# Side-chain replacements in a minibinder against lysozyme

Target, lysozyme: MTDARTLGPKGKALIHKWEGCAKKRADGRFEAYPDPGSKDGKPWTIGWGSTGPDIAKGTVWTQAQCDARFEREIVRYVNEVAKAIGSAPTTPNQFDALVSFHYNTGAIFKATLTKLHVAGKHAGAAAEFGKWINNDGKPLEGLRRRRADEAALYQAAA

Starting binder: RLFRRFLRASPKLSESELKEYFKEILELYEEEIENLEEEIEKNGGAGDEELKDMIEGKEDMIKDYKKVYKDNIKKKRRRRKRRR

Backbone model:
């Protein structure tokens, strides 16, 4: 029985598929861009969607720096998912799917899918992903596809 | 993160501010898709499934941005008509 508590490559690929928009320079490095909807341009964003007080106008990172920052940022979400599921038997695919879900929604502690997972009701938990597709009462196709990707990963055999 | 900020801001912005926000978002996404396509070409197809998936994800996100944009523009125009 596998009991995963770390984010694997399938989870990283899934998050990267759906998250972030990078501004890449001709030299292959990444530059920060301002928030177009904010009057002062903050927060500035770079790489895999990273923000923070160290990211400002003129910040330029290599791919490796972007990846390292993602690895640091994801630790919080990995730890929160691990806390939410406790000792419940969890495969690497299930854990990765739950981290992707939590990274996007922030809802690991509130969601019914978490309670069903902890109770061992895996088919029910998988079905719950598809409920998290709405903005302002209306479904968004991208959210629906993202949730479907997450549910498929959750159900995938190793 | 960027999409969530767009969702929160869209109802609050003026029509002209929202149009500019949306334009800048599209430019960022289209440029990233071009960069991903160039990377696939440089790789000669080797190991390109993850890159193709990222392009699909970006294309799907553009659809969501467009839907949110259009819905908010319609709401703003209906509010102006009722006030006039």
């Amino acid at each position: 029985m596998t009991d995963a508590r770390t984010l694997g490559p399938k989870g990283k690929a899934l998050i990267h598929k759906w998250e972030g928009c990078a501004k890449k320079r001709a030299d292959g490095r990444f530059e920060a861009y301002p928030d177009p909807g904010s009057k002062d341009g903050k927060p500035w964003t770079i790489g895999w969607g990273s923000t923070g007080p160290d990211i400002a106008k003129g910040t330029v990172w290599t791919q490796a720096q972007c990846d390292a920052r993602f690895e640091r940022e994801i630790v919080r979400y990995v730890n929160e998912v691990a806390k939410a599921i406790g000792s419940a038997p969890t495969t690497p695919n299930q854990f990765d799917a739950l981290v992707s879900f939590h990274y996007n929604t922030g809802a690991i502690f509130k969601a019914t899918l978490t309670k069903l997972h902890v109770a061992g009701k895996h088919a029910g938990a998988a079905a719950e992903f598809g409920k998290w597709i709405n903005n302002d009462g209306k479904p968004l196709e991208g959210l629906r596809r993202r949730r479907a990707d997450e549910a498929a990963l959750y159900q995938a055999a190793a | 993160r960027l999409f969530r900020r767009f969702l929160r801001a869209s109802p609050k912005l003026s029509e002209s501010e929202l149009k500019e926000y949306f334009k800048e978002i599209l430019e960022l996404y289209e440029e990233e898709i071009e960069n991903l396509e160039e990377e696939i070409e440089k790789n000669g197809g080797a190991g390109d499934e993850e890159l193709k998936d990222m392009i699909e994800g970006k294309e799907d996100m553009i659809k969501d941005y467009k839907k949110v944009y259009k819905d908010n523009i319609k709401k703003k125009r209906r509010r102006r008509k009722r006030r006039r």

All structures and outcomes here were computed, and none was measured.

## Y21→E/D71→E

Binder Y21 hydrogen-bonded to target D35 and lay against P36 and G37, while binder D71 formed a salt bridge with target K138. The first candidate's predicted engagement with lysozyme faded, so the starting design remained the parent sequence. E21 reached the target's P36 and G37 backbone but lost D35, and E71 only grazed K138. Repulsion from D35 or the broken bridge could have been responsible.

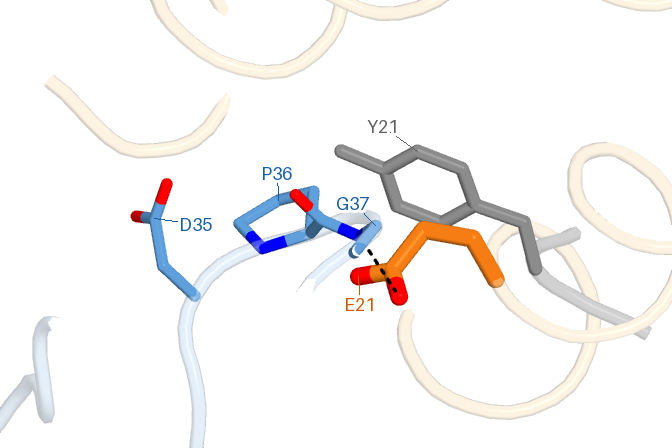
Y21→E beside target D35, P36 and G37, with the old side chain gray, the new one orange and target residues blue. Here and below, any dashes link polar atoms that lie close in one sampled model; the text counts only contacts that most of the models share.

## D60→T/K63→Y

Binder D60 touched target W18 and paired with R145, whose positive charge lay near binder K63. Together, the replacements left predicted binding about as it was, and were not kept. T60 retained W18 and hydrogen-bonded to R145, and both new residues met target E141. Relief of charge repulsion may have offset the lost salt bridge.

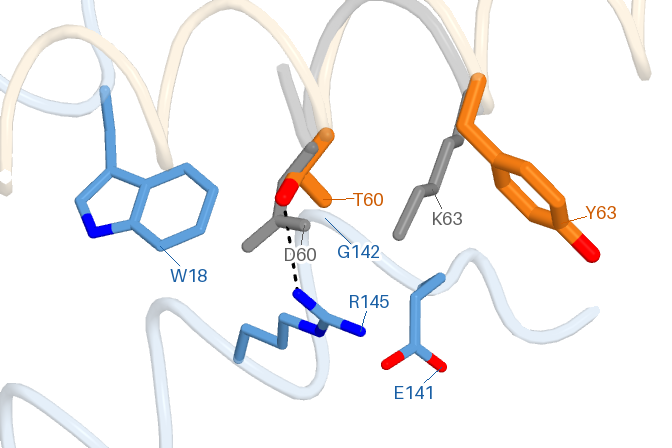
D60→T/K63→Y with target W18, E141, G142 and R145.

## R5→H/Y29→V

Binder R5 formed a salt bridge with target D35, touched P43 and hydrogen-bonded to T45; binder Y29 rested on target C21. Set against the parent sequence, this candidate was a far weaker binder in the model and was dropped. H5 offered only a hydrogen bond to D35, V29 lost contact, and binder Y21 released D35. Histidine, shorter and mostly neutral, probably could not substitute for arginine.

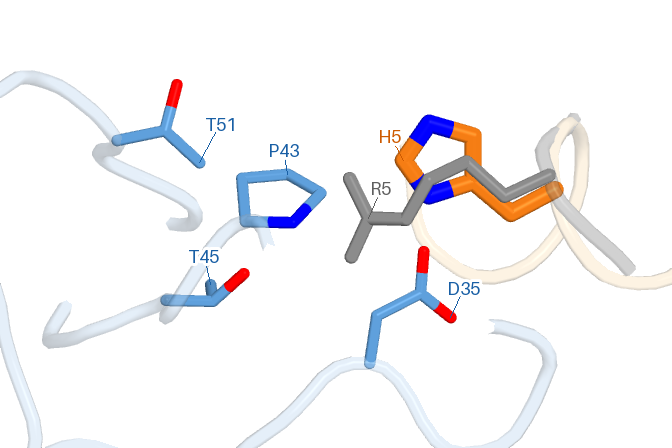
R5→H with target D35, P43, T45 and T51.

## S16→A/E32→D

Binder S16 had no lasting target contact, whereas E32 lay along target C21 and A22 and hydrogen-bonded to the A22 backbone. With both replacements in place, predicted binding was weaker, and the parent sequence stood. A16 remained uninvolved and D32 scarcely reached either residue, suggesting that aspartate was too short to cover this loop.

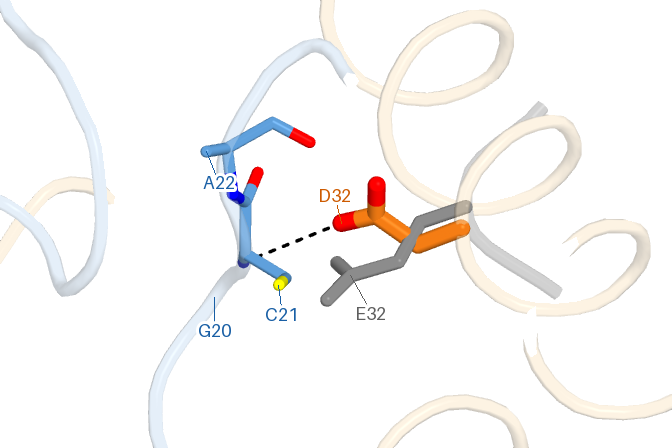
E32→D with target G20, C21 and A22.

## L7→A/L13→M

Binder L7 rested against target N135, and L13 brushed target G37. With these replacements, the binder was expected to bind more tightly, and it became the parent sequence. A7 and M13 only skimmed those same residues, and binder R5 lost its hydrogen bond to target T45. The contacts did not explain the gain.

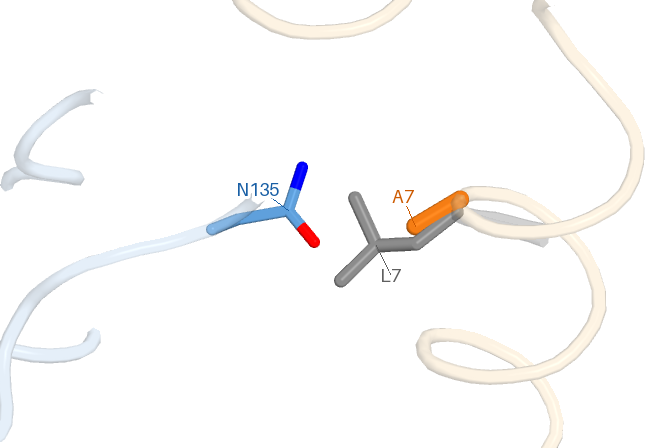
L7→A beside target N135.

## R5→Q/A7→R

Binder R5 touched target P43 and paired with D35, while A7 grazed target N135. Predicted engagement fell sharply, and the candidate was discarded. R7 added hydrogen bonds to target N135 and the N134 backbone, but Q5 hardly met D35 and binder R4 lost the target N104 backbone. The new bonds apparently could not make up for the lost charge pair.

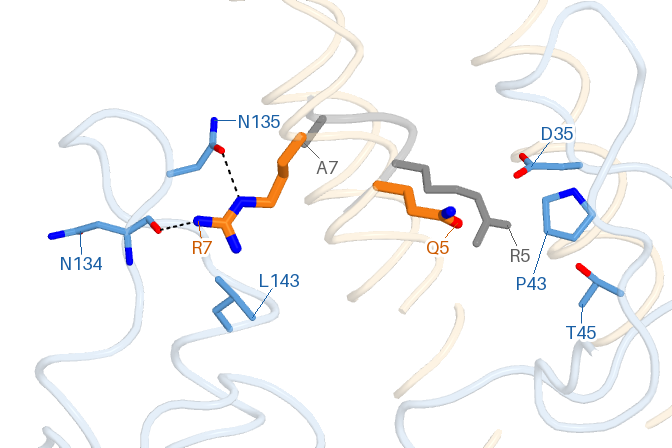
R5→Q/A7→R with target D35, P43, T45, N134, N135 and L143.

## E31→D/E32→Y

Binder E31 brushed target K24, and E32 covered target C21 and A22 with a bond to the latter's backbone. The pair made essentially no difference to predicted binding and was not adopted. D31 lost contact, while Y32 still covered both residues without the bond. Binder K58 gained hydrogen bonds to the backbone of target H16 and E19. Coverage may have mattered more than charge at position 32.

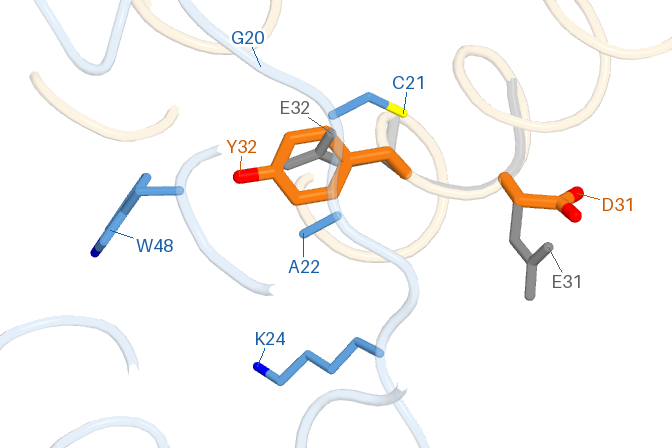
E31→D/E32→Y with target G20, C21, A22, K24 and W48.

## Y21→H/G57→Q

Binder Y21 bonded to target D35 and covered P36 and G37; binder G57 lay just within reach of target K17 and W18. The candidate was predicted to be a much weaker binder than the parent sequence and was set aside. No reliable bound arrangement emerged, so new contacts could not be read. Glutamine may have crowded a gap that glycine left open, although its effect was not isolated.

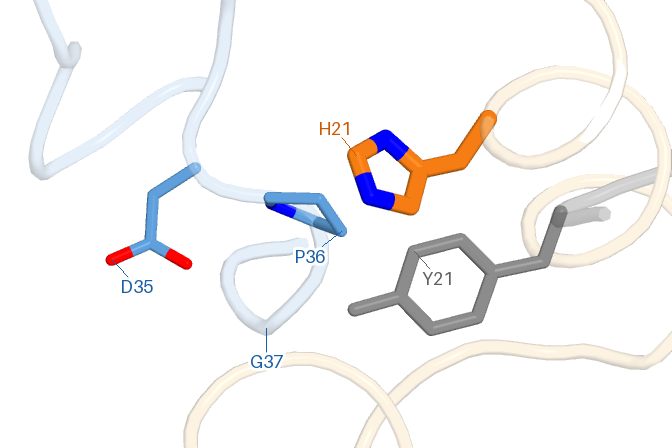
Y21→H with target D35, P36 and G37.

## Y21→A/Y29→E

These replacements removed the binder rings that met target D35, P36 and G37 (Y21) and C21 (Y29). With both in place, modelled binding was about the same, and the parent sequence was retained. A21 touched only P36 and E29 had no stable partner, but binder R1 gained target E19 and Y103, and binder L2 gained P36. Neither tyrosine seemed indispensable, which cast more suspicion on the earlier G57→Q and R5→H.

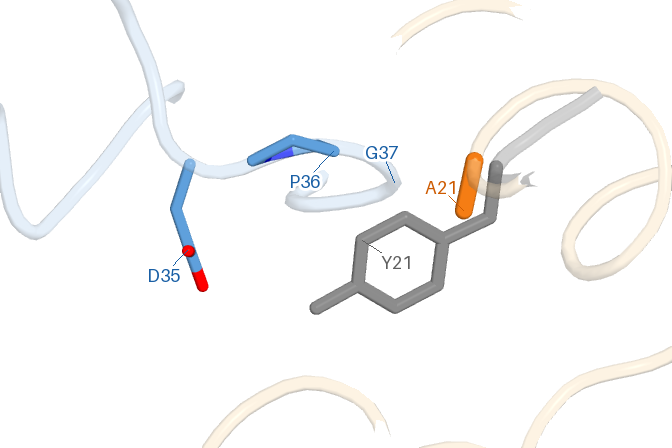
Y21→A with target D35, P36 and G37.

## I25→L/D64→E

Binder I25 grazed target P36. Binder D64 nestled against target L140 and G142 and hydrogen-bonded to the backbone of E141, G142 and L143. The candidate was expected to bind far less tightly and was rejected. L25 settled against P36, but E64 held only G142, and the bridge from binder D71 to target K138 disappeared. Those backbone groups begin a helix, where exposed NH groups welcome a carboxylate; glutamate's extra methylene probably spoiled the fit.

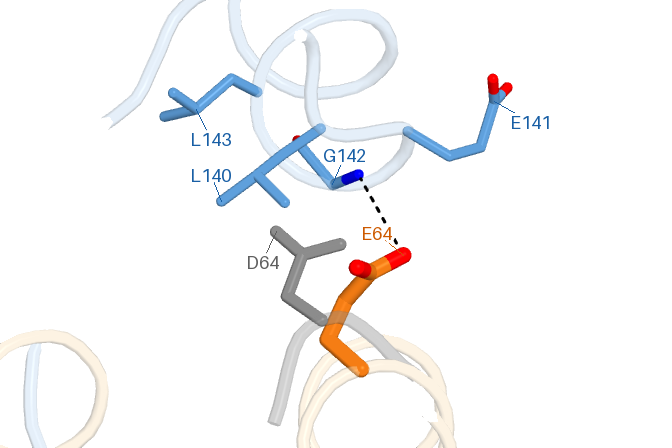
D64→E with target L140, E141, G142 and L143.

## L2→T/D64→N

Binder L2 lightly touched target Y33, D35 and P36, while D64 capped the target helix starting at E141. Predicted engagement dropped steeply, leaving the parent sequence unchanged. The model could not place this candidate with confidence. Asparagine preserves aspartate's length but exchanges a charged oxygen for an NH₂ donor, so the cap probably needed charge as well as reach, though L2→T may have contributed.

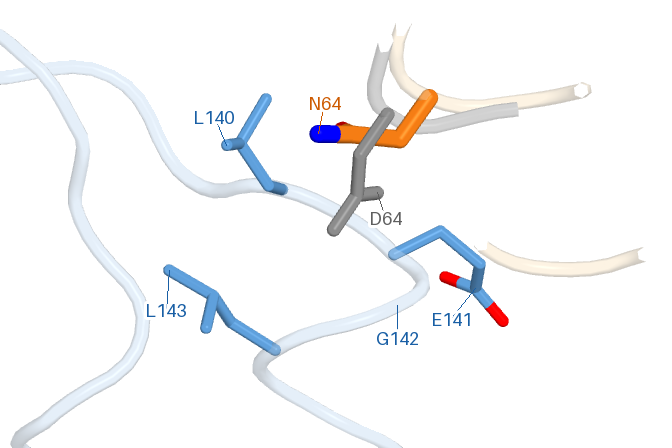
D64→N, laid onto the parent sequence's pose, with target L140, E141, G142 and L143.

## K23→D/K58→R

Binder K23 made no persistent target contact, and K58 hydrogen-bonded to the backbone of target G20. The replacements boosted predicted binding, and this candidate became the parent sequence. D23 stayed off the interface, while R58 lay against G20 and bonded to the backbone of target H16, K17 and E19. Its guanidinium group plausibly suited the carbonyls at this helix end, but K23→D was not tested separately.

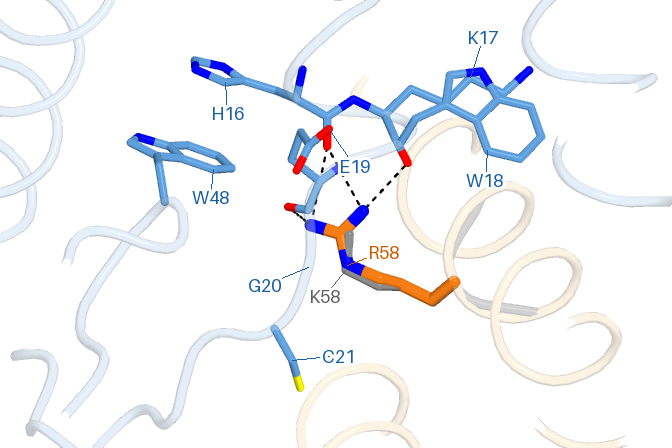
K58→R with target H16, K17, W18, E19, G20, C21 and W48.

## R1→M/E31→Q

Binder R1 skimmed target G49 and Y103, and binder E31 now formed a salt bridge with target K23. Relative to the parent sequence, the candidate was a weaker binder in the model and was not kept. M1 only brushed target E19 and Y103, Q31 lost the bridge, and binder R5 and Y21 sat less snugly against target D35. Either lost charge could have mattered.

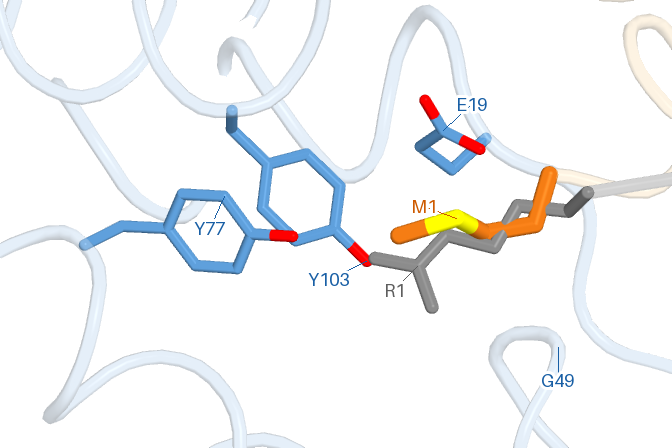
R1→M with target E19, G49, Y77 and Y103.

## E31→Q/D53→A

Binder E31 paired with target K23, and binder D53 leaned on target K17. With both replaced, predicted binding roughly matched that of the parent sequence, which was retained. Q31 again lost the bridge, and A53 still touched K17. Both acids thus appeared dispensable, making R1→M the likelier cause of the previous candidate's decline.

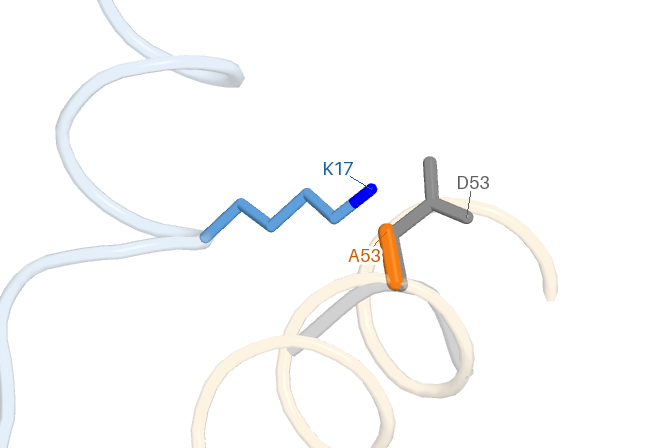
D53→A beside target K17.

## L2→Y/E32→S

Binder L2 grazed target Y33, D35 and P36, while E32 spanned target C21 and A22. The candidate was expected to bind less tightly and was dropped. Y2 lay against target Y33 and P36 and bonded to the P34 backbone. S32 bonded to the C21 backbone but lost A22, and binder R58 released target H16. A short residue at position 32 may again have been costly, or the new ring may have shifted its neighbors.

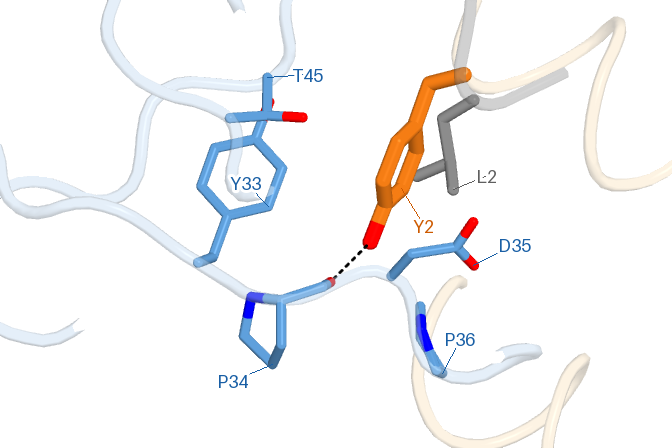
L2→Y with target Y33, P34, D35, P36 and T45.

## E32→K/R58→E

Binder E32 covered target C21 and A22, and R58 bonded to the backbone of target H16, K17 and E19. Predicted engagement weakened greatly, so the parent sequence stood. K32 kept the coverage and bonded to the target G20 backbone, whereas E58 only brushed K17 and G20. A carboxylate cannot donate hydrogen bonds to carbonyls, making R58→E the more probable cause.

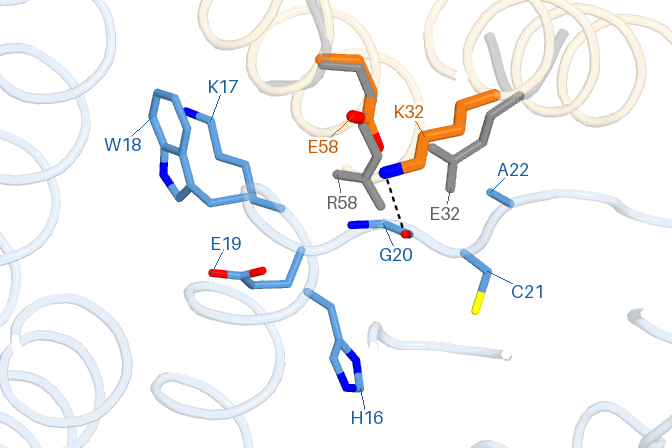
E32→K/R58→E with target H16, K17, W18, E19, G20, C21 and A22.

## R5→G/E24→T

Binder R5 paired with target D35 and touched P43, and binder E24 rested on target P36. These replacements greatly reduced predicted binding and were discarded. Neither new residue held the target, and binder Y21 lost D35 as well. Glycine removed the salt bridge and may also have loosened the binder's first helix. Every candidate lacking R5 had fared much worse, although each carried a second replacement.

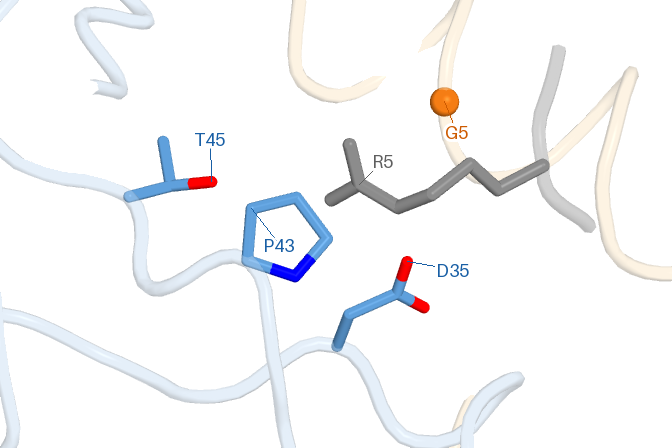
R5→G with target D35, P43 and T45.

## D60→Q/K63→Y

Binder D60 touched target W18 and paired with R145, close to the like charge of binder K63. Set against the parent sequence, the candidate was predicted to be an equivalent binder and was not adopted. Q60 touched target W18, E141 and G142 and hydrogen-bonded to R145, while Y63 met E141. As with threonine, a neutral polar residue seemed sufficient when K63 was replaced too.

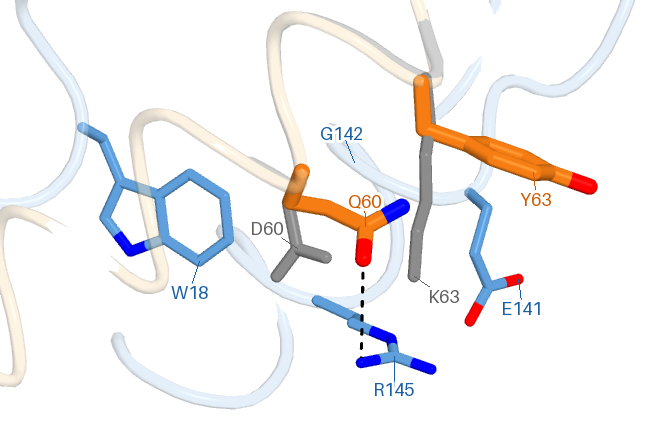
D60→Q/K63→Y with target W18, E141, G142 and R145.

## The resulting design and the target's preferences

The best design carried L7→A/L13→M/K23→D/K58→R and had a confidently modelled interface, with stronger predicted binding than the start.

Final binder: RLFRRFARASPKMSESELKEYFDEILELYEEEIENLEEEIEKNGGAGDEELKDMIEGREDMIKDYKKVYKDNIKKKRRRRKRRR

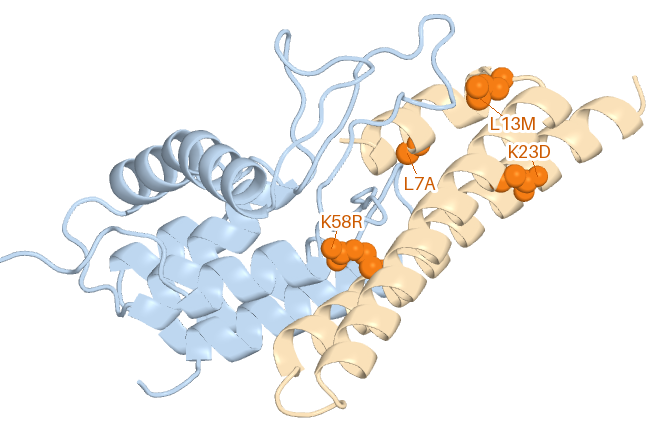
The whole final complex, with the target pale blue, the binder pale orange and side chains differing from the start as orange spheres.

The predictions favored three binder anchors, each inferred from paired replacements: arginine at 5 to pair with target D35, aspartate at 64 to cap the backbone of target E141 to L143, and arginine at 58 to donate hydrogen bonds to the backbone of target H16, K17 and E19. They also leaned toward a side chain at 32 long enough to cover target C21 and A22, and more tentatively toward arginine at 1 and glycine at 57. Binder F3, M54 and M61 supplied nonpolar contacts with target L140, W48 and W18, respectively, but were never varied.

Binder positions 21, 29, 31, 53, 60 and 63 tolerated certain replacements, so not every salt bridge or aromatic contact needed preserving. The predictions argued against removing the charge at 5, lengthening or neutralizing the aspartate at 64, placing an acid at 58, or shortening the side chain at 32. Extra contacts elsewhere did not rescue any candidate that had lost an anchor.